Client: The target is the DNA ligase LigA-related protein from Pseudomonadaceae: MTVPTMTINGHDIQGMPIRLLFVRYLMASFLYYQLDEASPWSDHEYDAACKRLYDEWGTFEHPHKVFADRDCLTAGSGYQIRYYPKITQSAALRWARGDT

The starting antibody Fv, numbered sequentially along each chain, is: VH: QVQLTESGPGLVAPSQSLSITCTVSGFSLTSYMIHWVRQPPGKGLEWLVVILKEGGAWYNSALKSRLSISKDNSKSQVFLKMNSLQTDDTAMYYCARFGDENYWGQGTTLTVSS VL: DIELTQSPATLSVTPGDSVSLSCRASQSVTKVLHWYQQKSHESPRLLIKYASRRVSGIPSRFSGSGSGTDFTLSINSVETEDFGMYFCQQTSGYPYTFGGGTKLEIK

Here is the predicted structure of the unmutated complex.
């Protein structure tokens, strides 16, 4: 049985694996709040991601959770993140240019 | 049309406080961050502070004890205050919007002299 | 803080020469590095953003390259209006920081 090639819909906020959603949340927050730029997510998608991550915060682990916390996920939350891992920054720039 | 304009006192005595205003037009302060950057005569640029879309701020740690920033979104104004001025605070002070499009004010000169 | 070191401090050239200006970061900034030109008594003017993306209206003789810690601004065939100061800036982390600058002057 071969592992199927999967295309992750980066706009499917509710269907995306929660760990991937968290990584995209950091990427979008970097674009919005560090760089003052548009991200591929709309404001509604960003807010929906924050809500899902808030509700599911205790259900997953990720090495980069230390840079955010549950309080960061309330309205306007991404503005308090002070550090973004370099891999997150590179991925965010590729995502913003349409490189996935 | 996006525009930023600084205004300030020009000349201030040592130990006093600076208060300078950045007035913006063509965009909302609720949608964009505003930065302050200074440049001593003949020298490089030093980033001072950003006021965030939601009104929080991140300060240059070397100056944090002397700086404060605030804004009035309805007046499209950002206010920078610096206390305990010394002669090495003499510089051109700029407000700027970075990001997708990059805008700087023309700057306002502060001279700190007895 | 991420320190940016620019070299050389001064480049003396004749119009028509091609030059390269260096910016080195004390830690990786990925591609989140920008180049500015500043002429006497003027505000900085953004030339290149994200290491290599030329801003609309900037002449094609300006180009940028690099990633991580080592970045280059290149000017192919310097024109008289290009003389002035050049600064790099990183926005990868707070505080934002600028390089000390390279002065491009007429020989």
């Amino acid at each position: 049985m071969t592992v199927p090639t999967m295309t992750i819909n980066g706009h499917d906020i509710q269907g995306m694996p929660i760990r991937l959603l968290f990584v995209r949340y950091l990427m979008a927050s970097f674009l919005y709040y560090q760089l003052d730029e548009a991200s591929p997510w709309s404001d509604h998608e960003y807010d929906a991601a924050c809500k899902r991550l808030y509700d599911e915060w205790g259900t997953f682990e990720h090495p980069h959770k230390v840079f955010a916390d549950r309080d960061c996920l309330t309205a306007g939350s991404g503005y308090q993140i002070r550090y973004y891992p370099k891999i997150t920054q590179s991925a965010a720039l590729r995502w913003a240019r349409g490189d996935t | 049309q996006v525009q930023l304009t600084e205004s300030g006192p020009g000349l201030v005595a040592p130990s006093q406080s600076l208060s300078i205003t950045c007035t913006v037009s063509g965009f909302s302060l609720t949608s964009y961050m505003i930065h302050w950057v200074r440049q001593p005569p003949g020298k490089g640029l030093e980033w001072l502070v950003v006021i965030l879309k939601e009104g929080g701020a991140w300060y240059n740690s070397a100056l944090k004890s002397r700086l404060s920033i605030s804004k009035d979104n309805s007046k499209s104004q950002v206010f920078l205050k610096m206390n305990s001025l010394q002669t090495d605070d003499t510089a051109m002070y700029y407000c700027a919007r970075f990001g997708d499009e990059n805008y700087w004010g023309q700057g306002t000169t502060l001279t700190v002299s007895s | 803080d991420i320190e940016l070191t620019q070299s050389p401090a001064t480049l003396s050239v004749t119009p028509g020469d091609s030059v390269s200006l260096s910016c080195r970061a004390s830690q990786s900034v990925t591609k989140v590095l920008h180049w500015y030109q500043q002429k006497s008594h003027e505000s900085p003017r953004l030339l290149i953003k994200y290491a290599s993306r030329r801003v609309s209206g900037i002449p094609s003789r300006f180009s940028g390259s690099g990633s991580g810690t080592d970045f280059t601004l290149s000017i192919n065939s310097v024109e008289t209006e290009d003389f002035g100061m050049y600064f790099c800036q990183q926005t990868s982390g707070y505080p934002y920081t600028f390089g000390g600058g390279t002065k491009l002057e007429i020989k």

Consultant: Every structure and binding effect described here is computed, not measured.

Client: What happens with VH Y32P, E54D and G99P, plus VL S92D?

Consultant: The variant is a far poorer predicted binder than the starting design, our incumbent, and has no reliable pose. In the incumbent, VH Tyr32 rests against target Asp36, VH Glu54 meets target Tyr79, and VL Ser92 hydrogen-bonds to target Gln34 and Gln89. Prolines restrict the backbone and may distort CDR-H1 and CDR-H3.

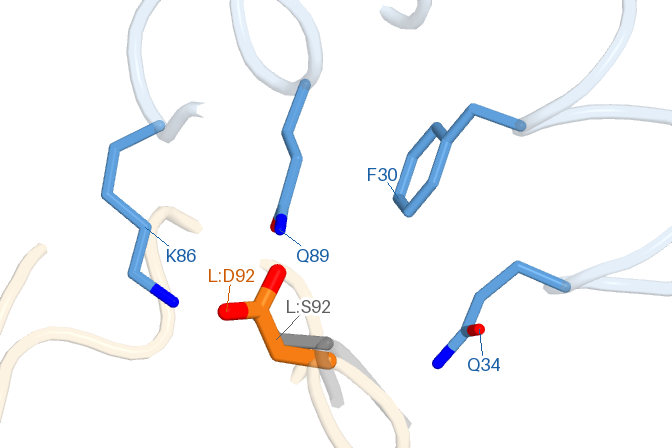
VL S92D is overlaid near target Gln34 and Gln89, with the old side chain gray, the new one orange and target residues blue. In every panel, a dashed line is a polar contact in that particular model; the description keeps to bonds found in a majority of the models.

Client: How about VH K53S, E54Q and G99Y, with VL R53Y?

Consultant: This is a much poorer predicted binder, and its placement is uncertain. Serine cannot reproduce the salt bridge from VH Lys53, in CDR-H2, to target Asp36. Tyrosine may also crowd the spot where VH Gly99 grazes target Leu35, Asp36 and Glu37.

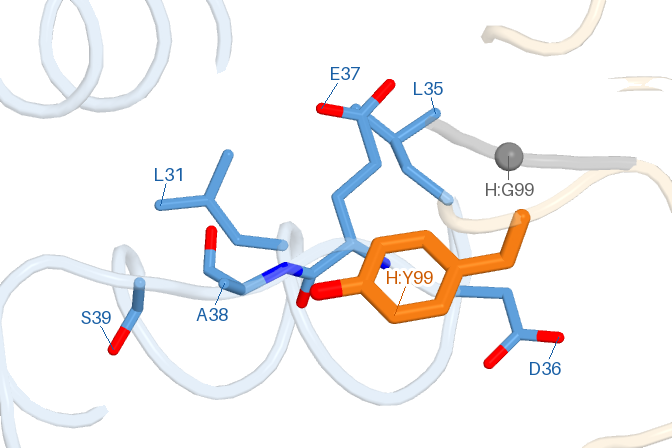
VH G99Y is overlaid on the incumbent's pose beside target Leu35, Asp36 and Glu37.

Client: And VH S31H, M33Y and W58E, with VL S92W?

Consultant: They make a far poorer predicted binder, with no dependable pose. The incumbent's VH Met33 lies against target Tyr33 and Asp36, and VH Trp58 against target Gln80 and Arg82. Glutamate gives up that broad ring, while aromatics at VH 33 and VL 92 may be too bulky.

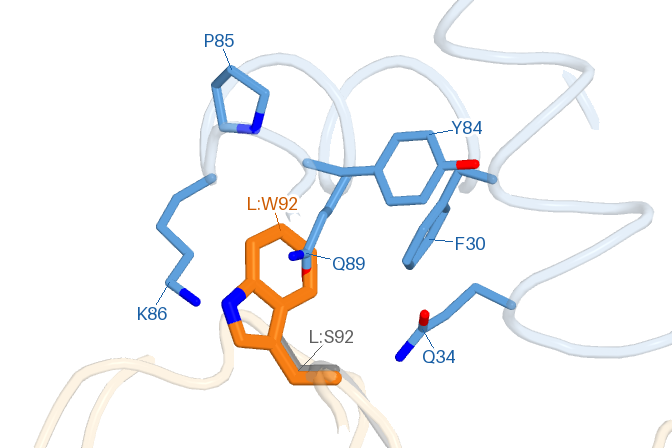
VL S92W is superimposed near target Gln34, Lys86 and Gln89.

Client: What do VH M33H, E54D and W58R do?

Consultant: The result is a much poorer predicted binder. All three replace residues that pack against the target, around its Tyr33, Tyr79 and Arg82 respectively. Without a trustworthy new pose, I cannot say which change does the harm.

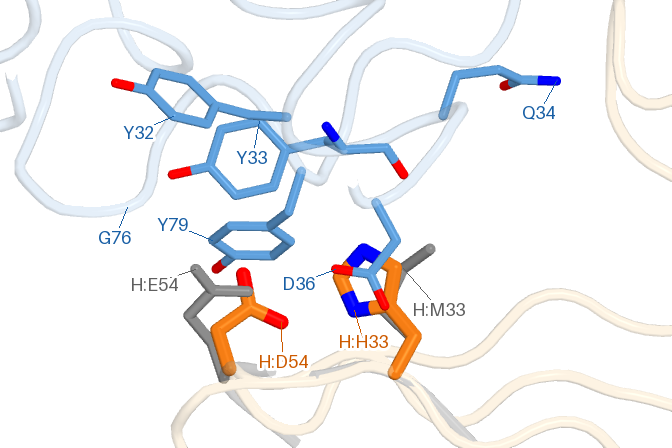
VH M33H and E54D are overlaid near target Tyr33, Asp36 and Tyr79.

Client: Suppose VH M33H and D100G come with VL V32L and Y94F?

Consultant: That gives a far poorer predicted binder. VL Leu32, in CDR-L1, packs against target Phe30, Leu35, Gln89 and Leu93, which valine only skims. However, VH His33 loses methionine's contact with target Tyr33, VH Gly100 loses aspartate's hydrogen bond to the target Ala38 backbone, and VH Lys53 releases the target Tyr32 backbone. Such losses seem to outweigh the added packing.

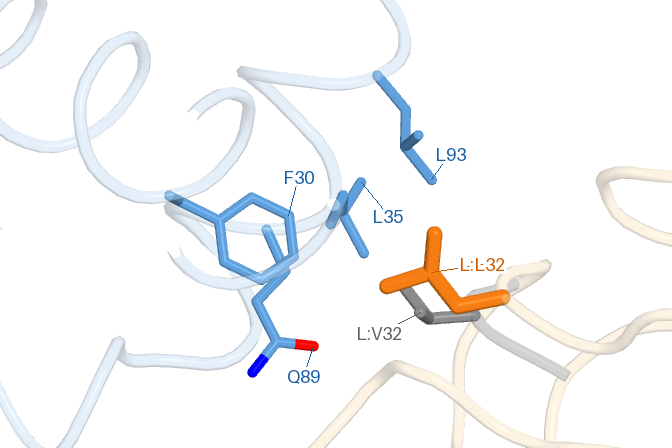
VL V32L is shown with target Phe30, Leu35, Gln89 and Leu93.

Client: What about VL Y50L, T91E and Y94F?

Consultant: It is a far poorer predicted binder and cannot be placed with confidence. In the incumbent's CDR-L2, VL Tyr50 lies against target Leu35, Glu37 and Leu93 and hydrogen-bonds to that glutamate, which a leucine side chain cannot do. VL T91E may also bury a charge where the binder's backbone bonds to target Gln34.

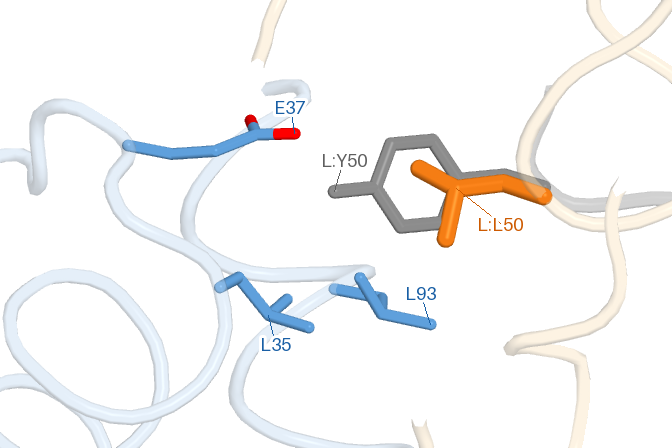
VL Y50L is overlaid beside target Leu35, Glu37 and Leu93.

Client: How do VH L52M, K53V and E54M fare?

Consultant: Together they yield a much poorer predicted binder, with its pose unresolved. Both VH Leu52 and Glu54 originally touch target Tyr79. Making this CDR-H2 stretch wholly hydrophobic also removes the charge that pairs with target Asp36, a plausible cost.

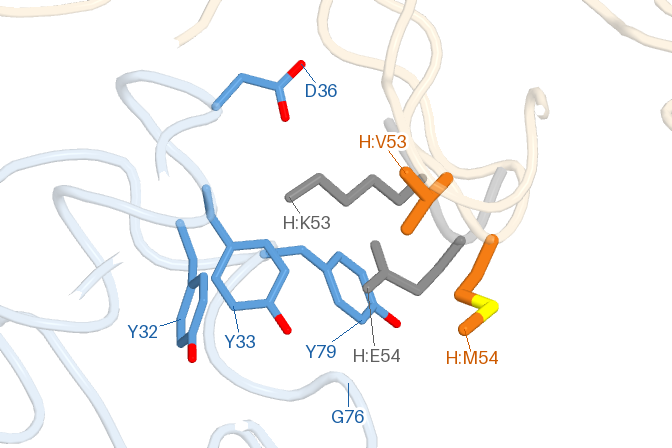
VH E54M and K53V are superimposed near target Tyr32, Asp36 and Tyr79.

Client: And VH W58N and D100G, with VL Y94F?

Consultant: This too is a far poorer predicted binder, lacking a reliable pose. Asparagine offers target Gln80 and Arg82 less surface than tryptophan. Glycine removes a negative charge near target Glu37, but it also gives up side-chain contacts and may loosen CDR-H3.

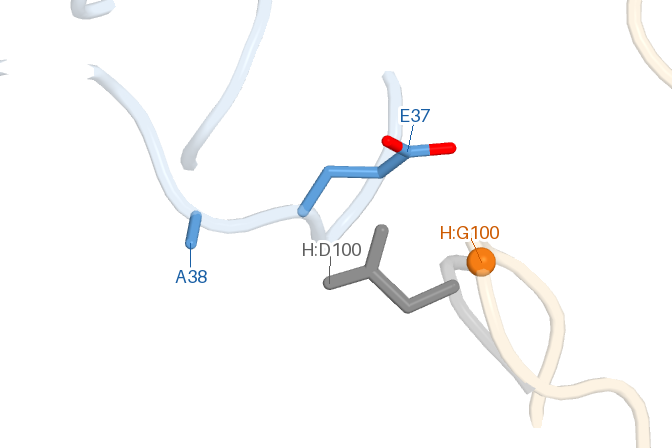
VH D100G is overlaid next to target Glu37 and Ala38.

Client: What follows from VH Y32R, L52G, E54G and G99D?

Consultant: A much poorer predicted binder results, and its contacts are uncertain. The glycines strip away both side chains that meet target Tyr79. VH Asp99 would also sit near target Asp36 and Glu37, where repulsion is likely.

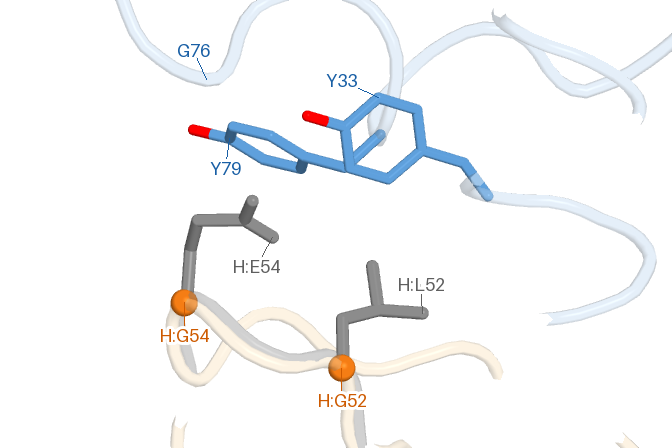
VH E54G and L52G are overlaid near target Tyr33 and Tyr79.

Client: What of VH F98M with VL S92A, G93S and Y94E?

Consultant: The variant is a far poorer predicted binder, with no settled pose. In CDR-L3, alanine lacks the hydroxyl that VL Ser92 offers target Gln89, and glutamate replaces the VL Tyr94 ring lying against target Gln34. Either loss could matter.

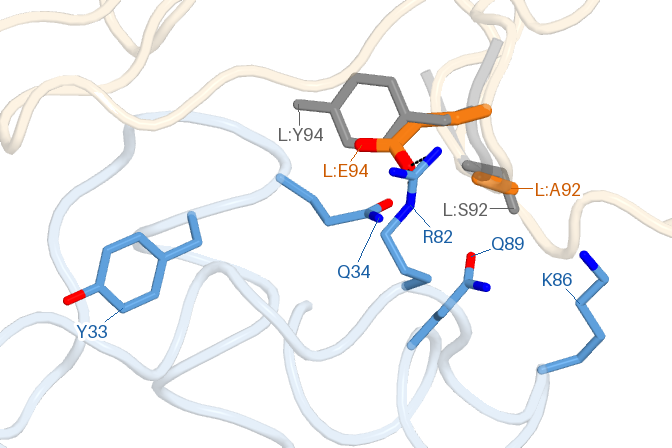
VL S92A and Y94E appear with target Tyr33, Gln34 and Gln89.

Client: How about VH F98N with VL G93Y and Y94H?

Consultant: That is a much poorer predicted binder. VL Tyr93 gains packing on target Tyr83 and a hydrogen bond to target Gln89, while VL His94 still meets target Gln34. Yet hydrogen bonds vanish between VH Lys53 and target Tyr32, and between VL Ser28 and target Lys86. These mixed contacts do not readily explain so large a drop.

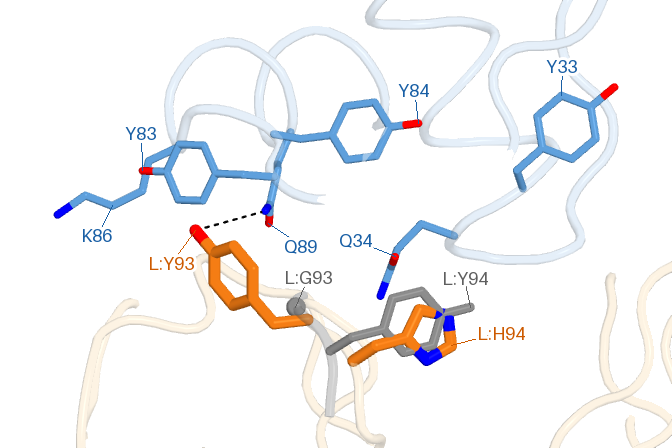
VL G93Y and Y94H are shown near target Gln34, Tyr83 and Gln89.

Client: What comes of VH G99S with VL S28A, Y50I and R53Q?

Consultant: They produce a far poorer predicted binder, whose placement is in doubt. Isoleucine lacks both the flat ring and the hydroxyl that VL Tyr50 presents to target Leu35, Glu37 and Leu93, a likely cost. VL Ser28 bonds to target Lys86 through its backbone, which alanine could still do. Glutamine removes a positive charge beside target Arg97, but any benefit is hidden in this combination.

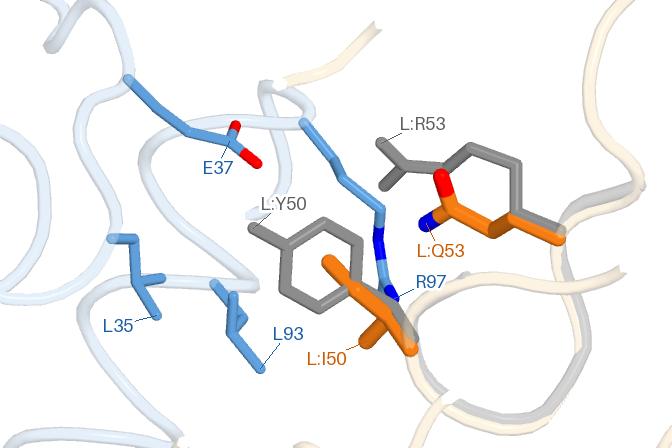
VL Y50I and R53Q are overlaid near target Leu35, Glu37, Leu93 and Arg97.

Client: And VH G56H with VL R53N and G93D?

Consultant: This is a better predicted binder and becomes the incumbent, with all three changes carried forward. VH His56, in CDR-H2, packs against target Tyr79, where glycine has no steady contact. VL Asp93, in CDR-L3, forms a salt bridge with target Lys86. VL Asn53 only brushes target Arg97, presumably easing the repulsion between two arginines. Each is plausible, but none can take the credit alone.

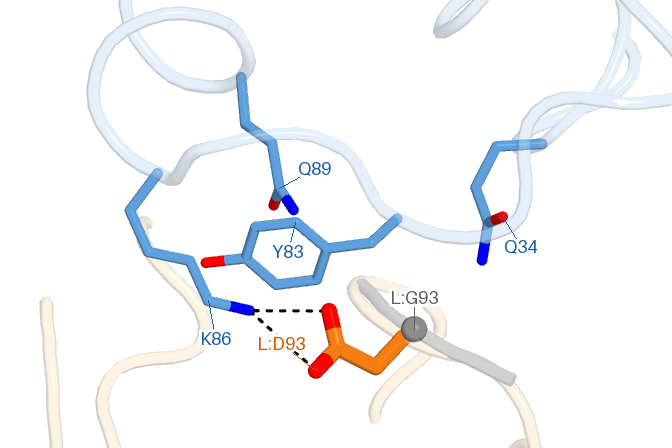
VL G93D is shown with target Gln34, Tyr83, Lys86 and Gln89.

Client: What do VH K53R, W58R and D100A do with VL T30V?

Consultant: They make a better predicted binder, and all four pass into the new incumbent. VH Ala100, in CDR-H3, removes a negative charge beside target Glu37 and hydrogen-bonds to that residue through its own backbone. VH Arg53 preserves lysine's salt bridge to target Asp36 and its bond to the target Tyr32 backbone. VH Arg58 gains a hydrogen bond to the target Tyr79 backbone and still rests against target Arg82, despite their like charges.

There are losses too: VL Val30 stays against target Lys86 but drops threonine's hydrogen bond to target Gln89, and VH Glu54 no longer packs against target Tyr79. VH W58R also appears in an earlier, much poorer variant, so the accompanying changes evidently matter.

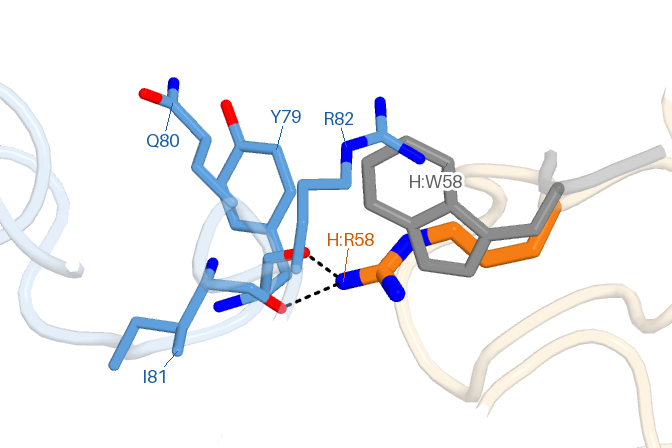
VH W58R is shown beside target Tyr79, Gln80 and Arg82.

Client: How does VH E54D fare with VL S28Q and D93A?

Consultant: It is a comparable predicted binder, so the incumbent stays. VL Ala93 gives up the salt bridge to target Lys86, VH Asp54 loses glutamate's hydrogen bond to target Tyr33, and VH Arg53 releases the target Tyr32 backbone. In return, VL Gln28 keeps the backbone bond to target Lys86 and adds packing there, while VH Leu52 and His56 gain contacts with target Tyr79. Gains and losses may cancel, which suggests that the salt bridge at VL 93 is dispensable.

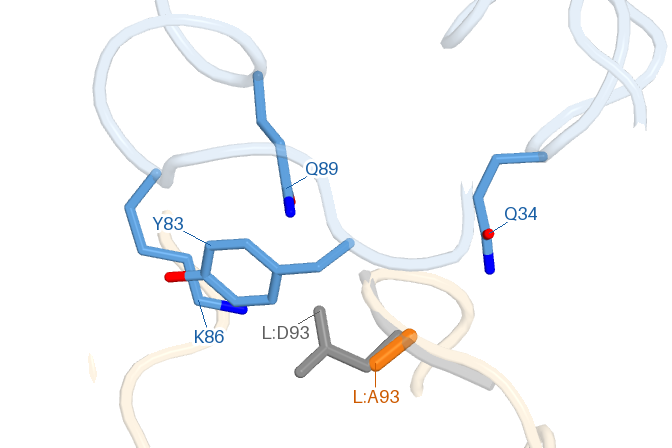
VL D93A appears with target Gln34, Tyr83, Lys86 and Gln89.

Client: And VH S31V and Y32S, with VL K31R and D93R?

Consultant: That variant is a far poorer predicted binder. VL Arg93 only grazes target Gln34, and the salt bridge to target Lys86 is gone. Since the alanine variant tolerates that loss, arginine's bulk or positive charge may be the trouble. Hydrogen bonds also disappear between VL Ser92 and target Lys86, and between VH Ala100 and target Glu37. The other three positions have little target contact before or after, though they could affect loop shape.

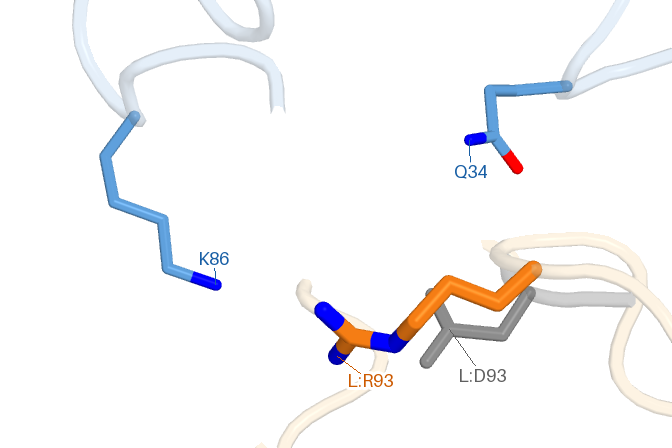
VL D93R is shown near target Gln34 and Lys86, with the incumbent overlaid on the variant's pose.

Client: Which design is best overall?

Consultant: The incumbent, carrying VH K53R, G56H, W58R and D100A with VL T30V, R53N and G93D. It is a far better predicted binder than the starting design, and its interface is modelled with confidence. Its sequence is: VH: QVQLTESGPGLVAPSQSLSITCTVSGFSLTSYMIHWVRQPPGKGLEWLVVILREGHARYNSALKSRLSISKDNSKSQVFLKMNSLQTDDTAMYYCARFGAENYWGQGTTLTVSS VL: DIELTQSPATLSVTPGDSVSLSCRASQSVVKVLHWYQQKSHESPRLLIKYASNRVSGIPSRFSGSGSGTDFTLSINSVETEDFGMYFCQQTSDYPYTFGGGTKLEIK

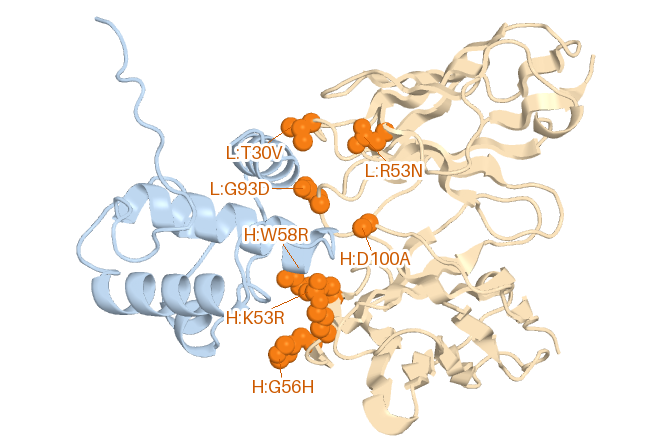
The whole final complex is shown with the target pale blue, the binder pale orange and the side chains that differ from the start as orange spheres.

Client: What does this target want from a binder?

Consultant: The predictions favor a retained core around target Tyr32 to Glu37. That means methionine at VH 33, a long positive side chain at VH 53 for target Asp36, and tyrosine at VL 50 for target Leu35, Glu37 and Leu93. In CDR-L3, VL Thr91, Ser92, Tyr94 and Tyr96 supply hydrogen bonds around target Tyr33, Gln34 and Gln89.

Around that core, they favor histidine at VH 56 and arginine at VH 58 to engage target Tyr79, alanine at VH 100 beside target Glu37, and neutral asparagine at VL 53 near target Arg97. Aspartate at VL 93 suits target Lys86, though alanine appears tolerable.

They disfavor variants with proline in the VH loops, an uncharged VH 53, an aliphatic VL 50, arginine at VL 93, or replacements for VH Met33, VH Gly99, VL Ser92 or VL Tyr94. Because every variant combines several changes, each of these preferences remains an inference.